A Nanobody Against a BolA-like Protein: Worked Questions

The target is a BolA-like protein from the plant Rhynchospora, and the binder is a nanobody, a single antibody domain that reaches out with three loops, CDR1, CDR2 and CDR3. The site poses a mixed chemical problem. Greasy side chains from a helix and a strand lie beside positively charged and polar ones, and a nearby loop exposes backbone that can take part in hydrogen bonds. A binder has to cover the grease, satisfy the polar groups and avoid crowding its own positive charges against the target's.

Structures and outcomes alike are computed; nobody has tested any of these effects at the bench, so each one is a model's prediction.

Each mutant carries one or two swaps and is compared with the reference, meaning the best design so far. Swaps are carried forward only when the mutant is predicted to beat the reference. Residues are numbered sequentially along each chain.

Target sequence: MGVTKEEVETTLTSALKPTHLEVIDTSGGCGASFEVEIVSEQFEGKRLLERHRLVNTALAEQMKQIHALSIKKALTPAQWKPEDKPQE
Starting binder, the first reference: QVQLVETGGGLVQTGGSLRLSCKASGRTDYLWAMGWFRQAPGKERDFVAKIDFVADTTTYADSVKGRFTISRDNASNMVYLLMNNLKPEDTAVYYCAATETWHRDGEEESDYKYWGQGTQVTVSS

In silico complex, binder last:
């Protein structure tokens, strides 16, 4: 039994207060691998590496238990556009 | 898309030193880690060293600890492998590798998405 998607969502929400958050368990529900899209005002003024470090810090405990993590998007709300979402 | 180009390979005597360089170009701002693997004739591609850009940590295979040093120049997207006290068993093609994904172990070929063409290192007795 690995880290749950909900645990990742709750942790990132508490730490980074995102305006958009998508977490996908890429291990078929086993909690071993996750992909994250996250939009947060806390990323303002930070380069991408620094944004990844904020996510890494927030998930430090979960990362001890999982095997892989991919951050697909780490954007500010100003960078987040409607066309970045599927239409229809 | 990330392109990796290795340089610095060559022929060196036992006990000698070489510094390998890997330049990453393209969409490099998403890279989580870069590393080095090596492949001797007739063998699998084995892990040598990695540097995790987010955690700012380094990891080495047991066979190279204390002799090899991986380092990074953040400004130029260059990663280096300084190889000291080289031995004949270090003879191999050395490959630079990169990944956008964090992997807990990060020591397997399958953990890396992007690869260079390789540079030959030959250590003579």
């Amino acid at each position: 039994m690995g880290v749950t998607k909900e645990e990742v969502e709750t942790t990132l929400t508490s730490a980074l207060k995102p305006t958009h958050l998508e977490v996908i368990d890429t291990s078929g529900g086993c909690g071993a691998s996750f992909e994250v899209e996250i939009v947060s005002e806390q990323f303002e003024g930070k380069r991408l590496l620094e944004r990844h470090r904020l996510v890494n810090t927030a998930l430090a405990e979960q990362m001890k238990q999982i095997h892989a993590l991919s951050i697909k998007k780490a954007l500010t709300p100003a960078q987040w556009k409607p066309e970045d979402k599927p239409q229809e | 898309q990330v392109q990796l180009v290795e340089t610095g390979g060559g022929l060196v005597q036992t006990g000698g030193s070489l510094r390998l360089s890997c330049k990453a170009s393209g969409r490099t701002d998403y890279l989580w880690a870069m590393g080095w693997f090596r492949q001797a004739p007739g063998k699998e591609r084995d892990f040598v060293a990695k540097i995790d850009f987010v955690a700012d940590t380094t990891t080495y295979a047991d066979s190279v600890k204390g002799r090899f040093t991986i380092s990074r120049d953040n400004a130029s997207n260059m990663v280096y492998l300084l190889m000291n006290n080289l031995k004949p068993e270090d003879t191999a093609v050395y490959y630079c590798a990169a990944t956008e994904t964090w992997h807990r172990d990060g020591e397997e070929e399958s953990d890396y998405k992007y690869w260079g063409q390789g540079t030959q290192v030959t250590v003579s007795s």

In the starting model, CDR1 residues Asp29, Tyr30 and Trp32 and CDR2 residues Phe53 and Val54 face the target's helices, with Trp32 also reaching strand residue Ile71. CDR3 residues Thr101, Trp102 and Arg104 run along the target's strand and the loop before it.

1. Binder residue Phe53, in CDR2, makes a hydrogen bond from its backbone to target Arg53. Arg104, in CDR3, uses its side chain to hydrogen-bond the backbone of target Lys64, Gln65 and Ile66 as well as His67, which it also pairs with backbone to backbone. When comparing with the reference, has the mutant with Phe53Gly and Arg104Ser improved its binding to the target? No, binding is predicted to decline by a large margin. The model cannot place either new residue with confidence. Serine is short and uncharged, so it probably cannot replace arginine's long reach, but the paired swaps leave the blame undivided.

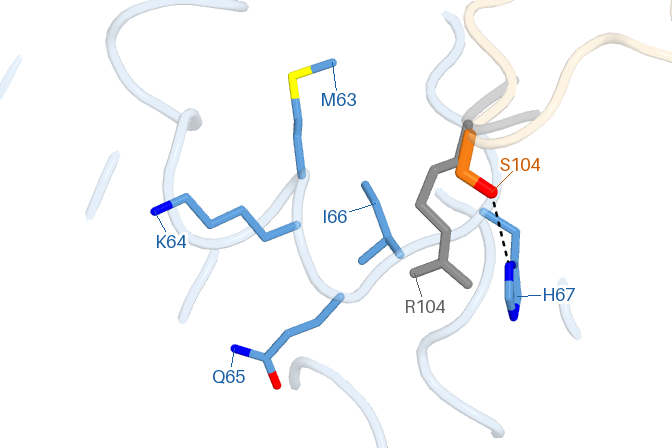
Close-up of the Arg104Ser swap, old side chain gray and new one orange, with target residues Met63, Lys64, Gln65, Ile66 and His67 in blue. Only one of the repeated predictions is pictured each time, with dashes for its possible hydrogen bonds; a bond that most other predictions lack is treated as absent in the text.

2. Trp32, in CDR1, lays its broad aromatic side chain against target Asn56, Met63 and Ile71. What happens to binding of the target when the binder carries Trp32Ser? Binding probably deteriorates. Ser32 only grazes target His52, and Trp102 loses its contacts with Ile66 and His67, while Phe53 picks up Leu49. A likely reason is that a small polar side chain offers little to the greasy surface that tryptophan covered.

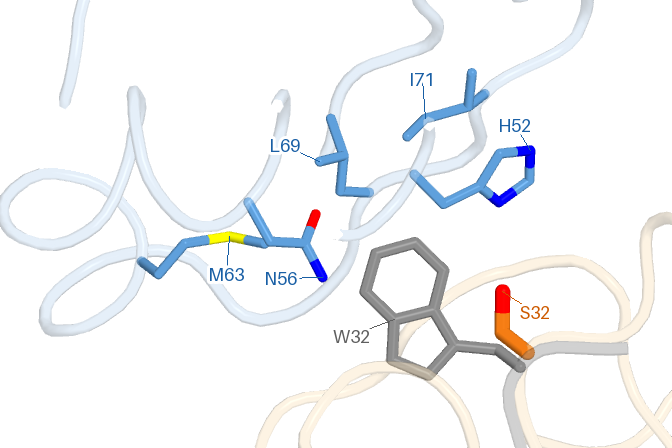
Close-up of the Trp32Ser swap, with target residues His52, Asn56, Met63, Leu69 and Ile71 drawn.

3. Tyr30, also in CDR1, rests on target Leu48. Would you be able to tell me whether Tyr30Met damages the interface between this binder and the target? No, it likely benefits binding, and Met30 joins the reference. Met30 still sits against Leu48, and Trp32 now also touches His52, though Asp29 lets go of Leu48. Methionine is nonpolar and flexible, which plausibly suits a leucine neighbor.

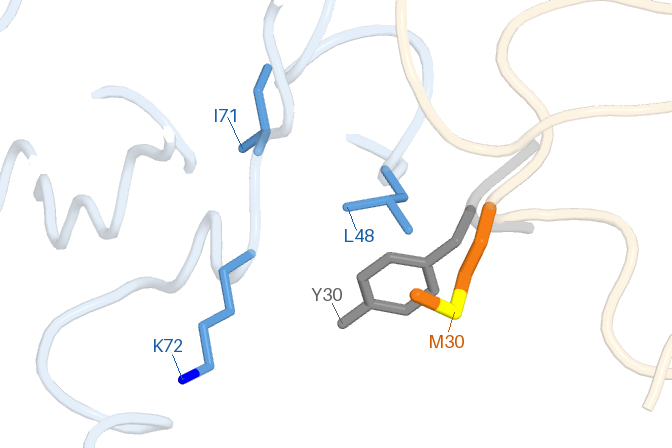
Close-up of the Tyr30Met swap, with target residues Leu48, Ile71 and Lys72 drawn.

4. Val54, in CDR2, nestles against target His52, Arg53 and Asn56, and its backbone hydrogen-bonds Arg53. Would Val54Ile make the binder better? Probably not; it looks worse. Ile54 keeps all of those contacts and adds Leu49, while Trp32 gives up His52. The contact count alone would not forecast a decline. Perhaps the extra bulk fits poorly here, but the model does not show that directly.

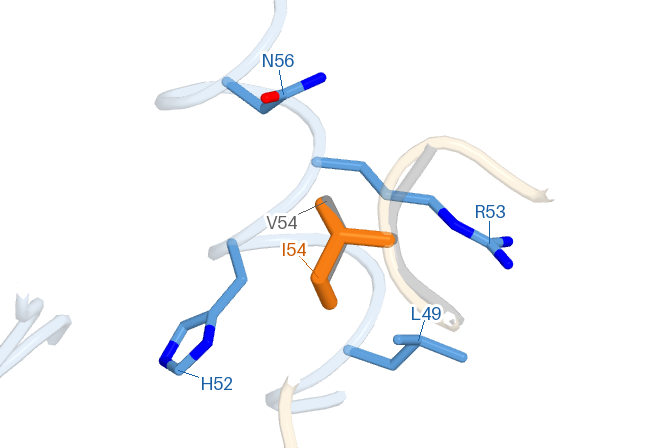
Close-up of the Val54Ile swap, with target residues Leu49, His52, Arg53 and Asn56 drawn.

5. The next mutant repeats Val54Ile and adds Arg104Lys. In the reference, Arg104 hydrogen-bonds the backbone of target Lys64, Gln65 and Ile66, bonds to His67, and lies against Ile66 and His67. Is the variant with Val54Ile and Arg104Lys worth pursuing for binding? No, it is predicted to bind worse. Lys104 keeps the side-chain bond to the backbone of Lys64 and the backbone pairing with His67, but loses the other hydrogen bonds. Ile54 loses His52 and the backbone bond to Arg53. Lysine keeps the positive charge yet can form fewer hydrogen bonds than arginine. Since Val54Ile alone is also predicted to weaken binding, the share due to Lys104 stays unknown.

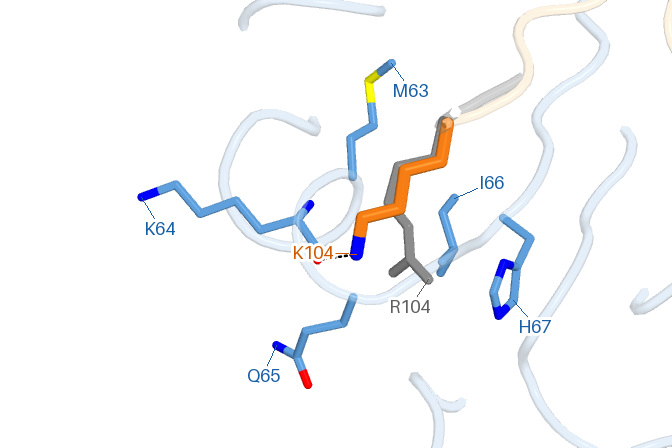
Close-up of the Arg104Lys swap, with target residues Met63, Lys64, Gln65, Ile66 and His67 drawn.

6. Trp102, in CDR3, spreads over target Met63, Ile66, His67, Ala68 and Leu69 and pairs backbone to backbone with Leu69. Val54 keeps its place by His52, Arg53 and Asn56. Describe how the mutant with Val54Leu and Trp102Val binds the target compared with the reference. It is predicted to bind far more weakly. Neither new side chain settles into a position the model trusts. Valine is much smaller than tryptophan and probably leaves much of that surface uncovered, though the effect of Leu54 cannot be separated from it.

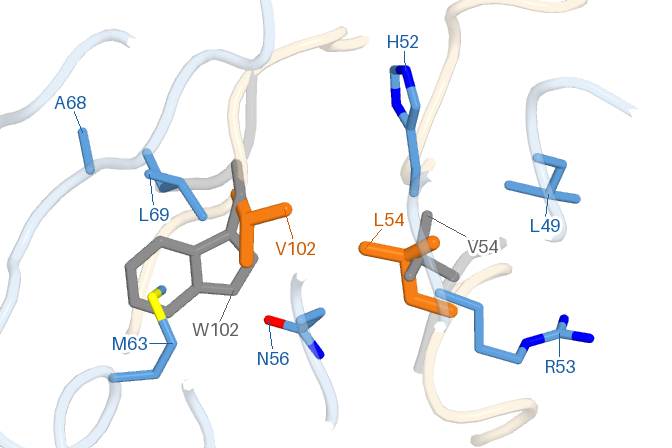
Close-up of the Trp102Val and Val54Leu swaps, with target residues Leu49, His52, Arg53, Asn56, Met63, Ala68 and Leu69 drawn.

7. Trp32 now touches target His52, Asn56 and Ile71, and Val54 lies against His52, Arg53 and Asn56. When comparing with the reference, has the mutant with Trp32Leu and Val54Asp improved its binding? No, binding is predicted to fall a long way. Asp54 does form a salt bridge with Arg53 and a hydrogen bond to Asn56, and binder His103 gains Ala68, but Leu32 merely brushes Leu49 and His52. It seems that the new charge pairing does not repay the lost nonpolar contact. Which swap costs more is not resolved.

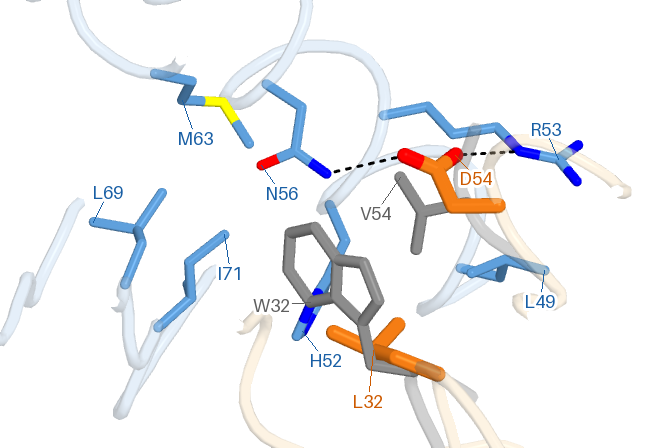
Close-up of the Val54Asp and Trp32Leu swaps, with target residues Leu49, His52, Arg53, Asn56, Met63, Leu69 and Ile71 drawn.

8. Trp102 is changed on its own here, from the same position across Met63, Ile66, His67, Ala68 and Leu69. What happens to binding of the target when the binder carries Trp102Met? Binding probably deteriorates sharply. Met102 holds on to every one of those neighbors except His67, and keeps its backbone pairing with Leu69, while Arg104 loses its bond to the backbone of Ile66. So large a drop is more than the contacts explain; methionine's slimmer, non-aromatic side chain may simply fill the space less well.

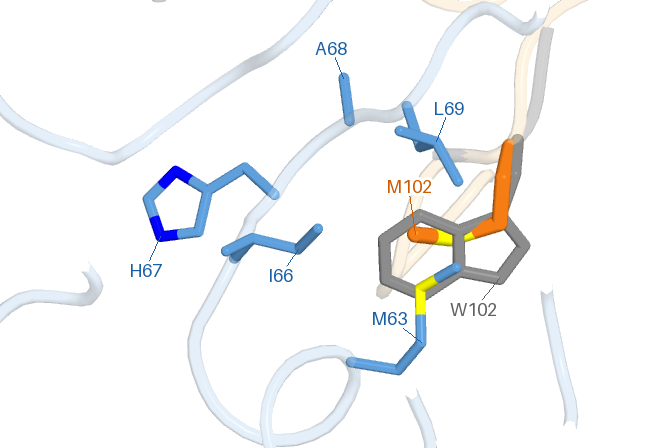
Close-up of the Trp102Met swap, with target residues Met63, Ile66, His67, Ala68 and Leu69 drawn.

9. Asp105 and Glu108 are acidic residues in CDR3, and neither has a steady contact with the target. Would you be able to tell me whether Asp105Gly and Glu108Lys damage the interface between this binder and the target? No, together they likely benefit binding, and both enter the reference. Neither Gly105 nor Lys108 gains a steady contact, and Trp32 even loses His52. The contacts do not explain the gain, nor do they show which swap matters.

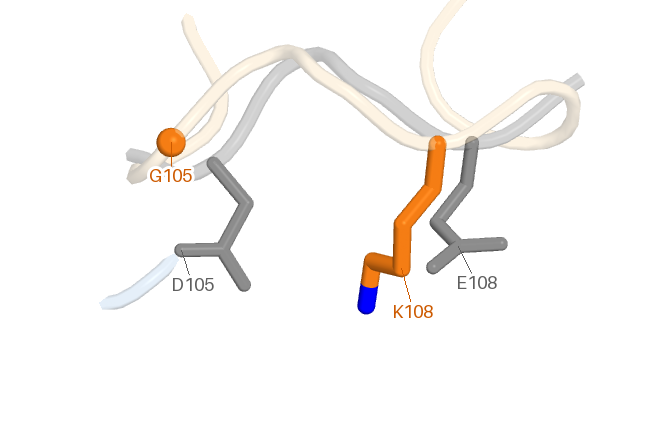
Close-up of the Asp105Gly and Glu108Lys swaps, with no target residue close enough to be drawn.

10. Trp32 touches target Asn56, Met63 and Ile71 in the current reference, and Phe53 offers its backbone hydrogen bond to Arg53. Would Trp32Val and Phe53Leu make the binder better? Probably, yes, and both are carried forward. This happens even though Val32 barely meets His52, Leu53 barely meets Leu49, Val54 loses Asn56 and Trp102 loses His67. One change may help: binder Arg72 no longer sits close to target Arg53, which should ease a repulsion between like charges. The pair is untested separately, so neither swap earns the credit alone.

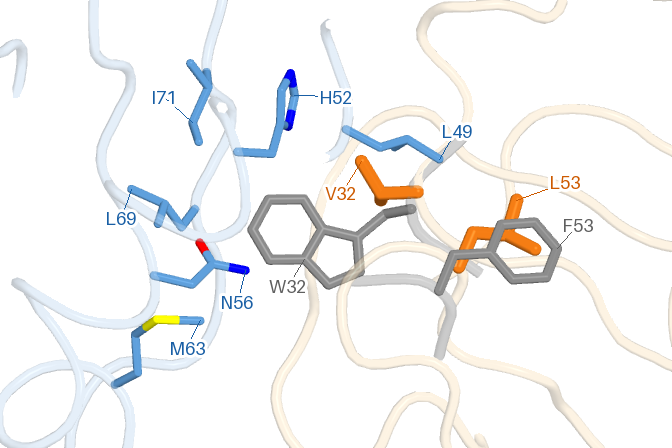
Close-up of the Trp32Val and Phe53Leu swaps, with target residues Leu49, His52, Asn56, Met63, Leu69 and Ile71 drawn.

11. Leu53 now just grazes target Leu49, while Trp102 covers Met63, Ile66, Ala68 and Leu69. Is the variant with Leu53Gly and Trp102Phe worth pursuing for binding? No, it is predicted to bind much worse. Gly53 regains a backbone bond to Arg53, and Val32 moves onto Leu49 and His52. Phe102, however, keeps only Met63 and the backbone pairing with Leu69, and Arg104 loses its bonds to His67 and to the backbone of Gln65. Phenylalanine is aromatic but smaller than tryptophan, which may be why it covers less; the part played by Gly53 is unclear.

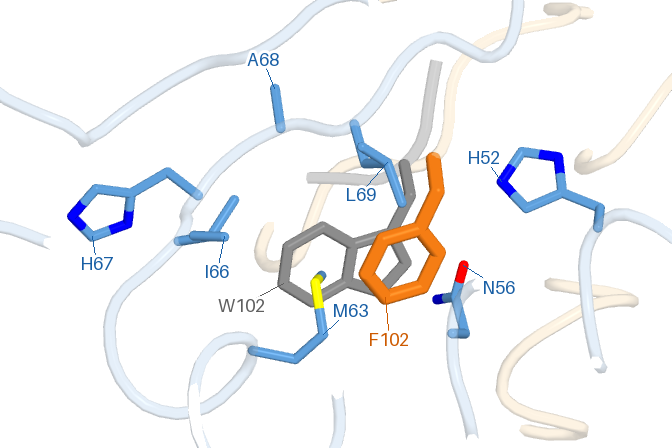
Close-up of the Trp102Phe swap, with target residues His52, Asn56, Met63, Ile66, His67, Ala68 and Leu69 drawn.

12. Val54 sits against target His52 and Arg53 and keeps its backbone bond to Arg53; its neighbor Ala55 only skims Arg53. Describe how the mutant with Val54Ser and Ala55Ser binds the target compared with the reference. It is predicted to bind more weakly. Ser54 turns to Leu49 and drops its earlier contacts, Ser55 has no steady partner, and Leu53 gains Leu49. Polar serine is probably a poor stand-in for nonpolar valine, but the two swaps are not separated.

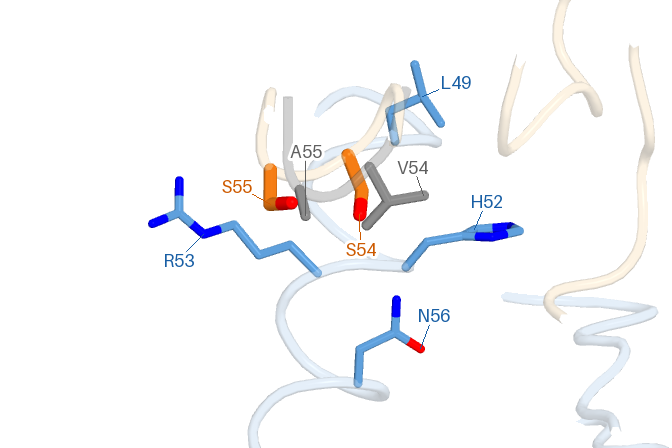
Close-up of the Val54Ser and Ala55Ser swaps, with target residues Leu49, His52, Arg53 and Asn56 drawn.

13. Trp102 again lies over target Met63, Ile66, Ala68 and Leu69, and this time it changes alone. When comparing with the reference, has the Trp102Phe mutant improved its binding? No, binding is predicted to decline by a wide margin. The model finds no reliable placement for Phe102. This isolates the swap from Leu53Gly: phenylalanine at this position is enough for a large predicted loss, and its smaller ring system is the likely reason.

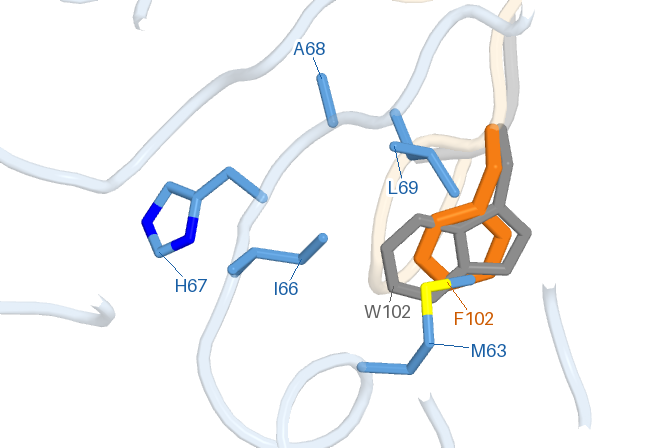
Close-up of the Trp102Phe swap, with target residues Met63, Ile66, His67, Ala68 and Leu69 drawn.

14. Ala55 skims target Arg53, and Thr101, at the start of the CDR3 contact stretch, rests on Ser70. What happens to binding of the target when the binder carries Ala55Leu and Thr101Ile? Binding probably deteriorates badly. Yet Leu55 still skims Arg53 and Ile101 still rests on Ser70, so the contacts give no explanation, and the two swaps cannot be told apart.

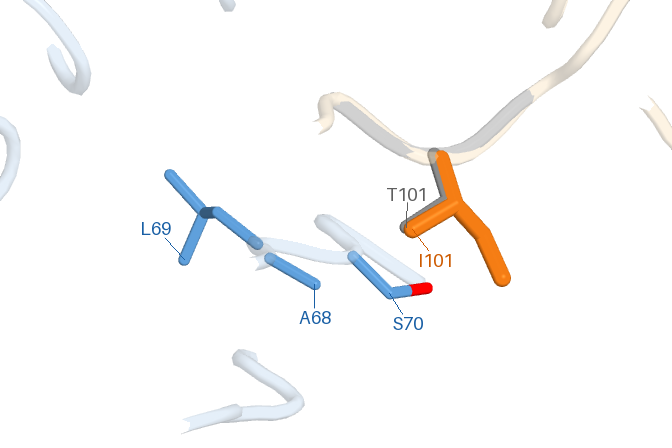
Close-up of the Thr101Ile swap, with target residues Ala68, Leu69 and Ser70 drawn.

15. Thr101 rests on Ser70, and Arg104 holds its hydrogen bonds to His67 and to the backbone of Lys64, Gln65 and Ile66. Would you be able to tell me whether Thr101Ser and Arg104Ser damage the interface between this binder and the target? Yes, binding likely suffers heavily. Neither serine gets a dependable position in the model. As before, serine lacks arginine's length and charge, a probable handicap, although Ser101 may contribute too.

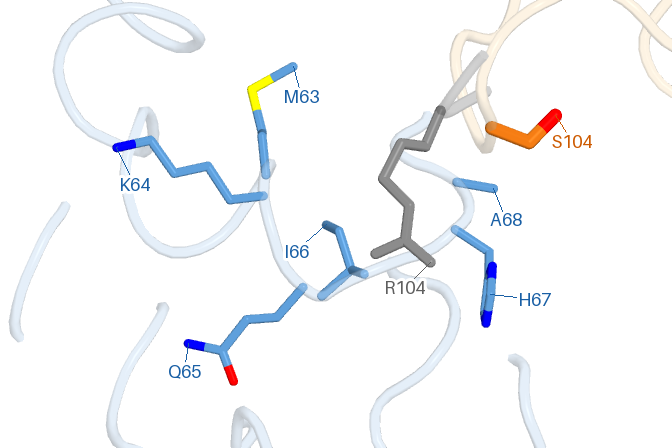
Close-up of the Arg104Ser swap, the variant laid onto the earlier design's pose, with target residues Met63, Lys64, Gln65, Ile66, His67 and Ala68 drawn.

16. Val54, against His52 and Arg53, is the only residue changed here. Would Val54Thr make the binder better? Probably not; it looks worse. Thr54 keeps the backbone bond to Arg53 and gains a hydrogen bond to Asn56, but its packing against His52 and Arg53 is gone, and binder Arg72 again comes close to target Arg53. Threonine is about valine's size but more polar, so lost nonpolar contact is a reasonable suspect.

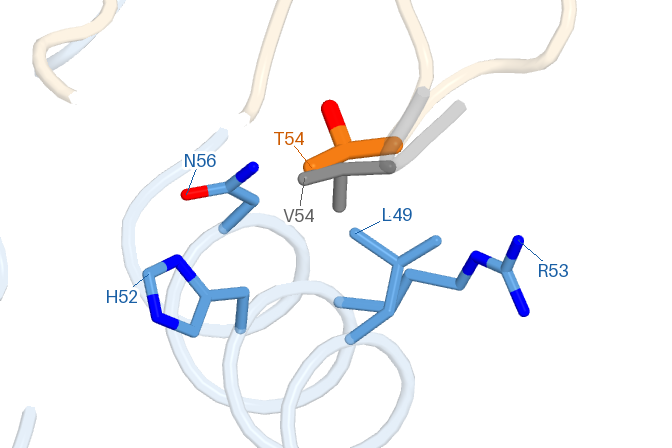
Close-up of the Val54Thr swap, with target residues Leu49, His52, Arg53 and Asn56 drawn.

The best design overall is therefore the reference formed in the tenth paragraph, which carries Tyr30Met, Trp32Val, Phe53Leu, Asp105Gly and Glu108Lys. It is predicted to bind far better than the starting binder.

Final binder: QVQLVETGGGLVQTGGSLRLSCKASGRTDMLVAMGWFRQAPGKERDFVAKIDLVADTTTYADSVKGRFTISRDNASNMVYLLMNNLKPEDTAVYYCAATETWHRGGEKESDYKYWGQGTQVTVSS

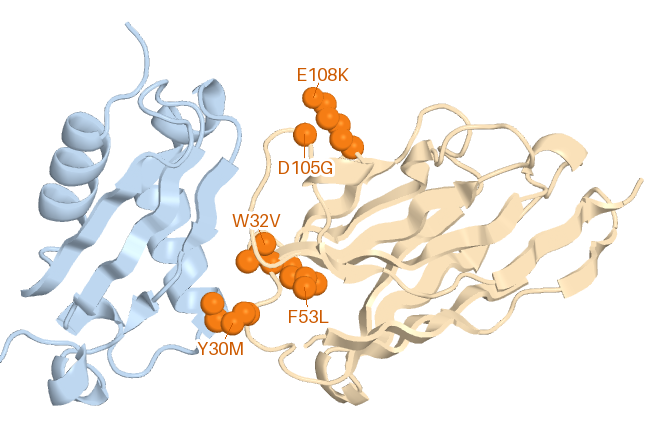
The whole final complex, target pale blue and binder pale orange, with the side chains that differ from the start shown as orange spheres.

What does this target want from a binder? The predictions favor a CDR3 anchor above all. Position 102 wants tryptophan, broad enough to cover Met63, Ile66, Ala68 and Leu69; methionine and phenylalanine each look far worse on their own. Position 104 favors arginine, whose side chain bonds the backbone of Lys64, Gln65 and Ile66 and also His67. Serine and lysine there appear only in weaker mutants, always beside another swap. Thr101, resting on Ser70, also seems best kept, with the same caution.

In CDR2, position 54 favors valine: small, nonpolar and set against His52 and Arg53. Isoleucine and threonine each look worse alone, and leucine, aspartate and serine appear only in weaker pairs. New polar bonds or an extra contact there do not rescue binding in the models.

In CDR1, methionine is favored at position 30. At position 32 serine looks worse, while valine succeeds together with Leu53, so large aromatics are not essential at those two places. Removing the acids at 105 and 108 is favored as a pair, for reasons the contacts do not reveal. What to avoid is trimming Trp102, giving up Arg104's hydrogen bonds, making position 54 polar or bulkier, and judging a design by its number of contacts alone.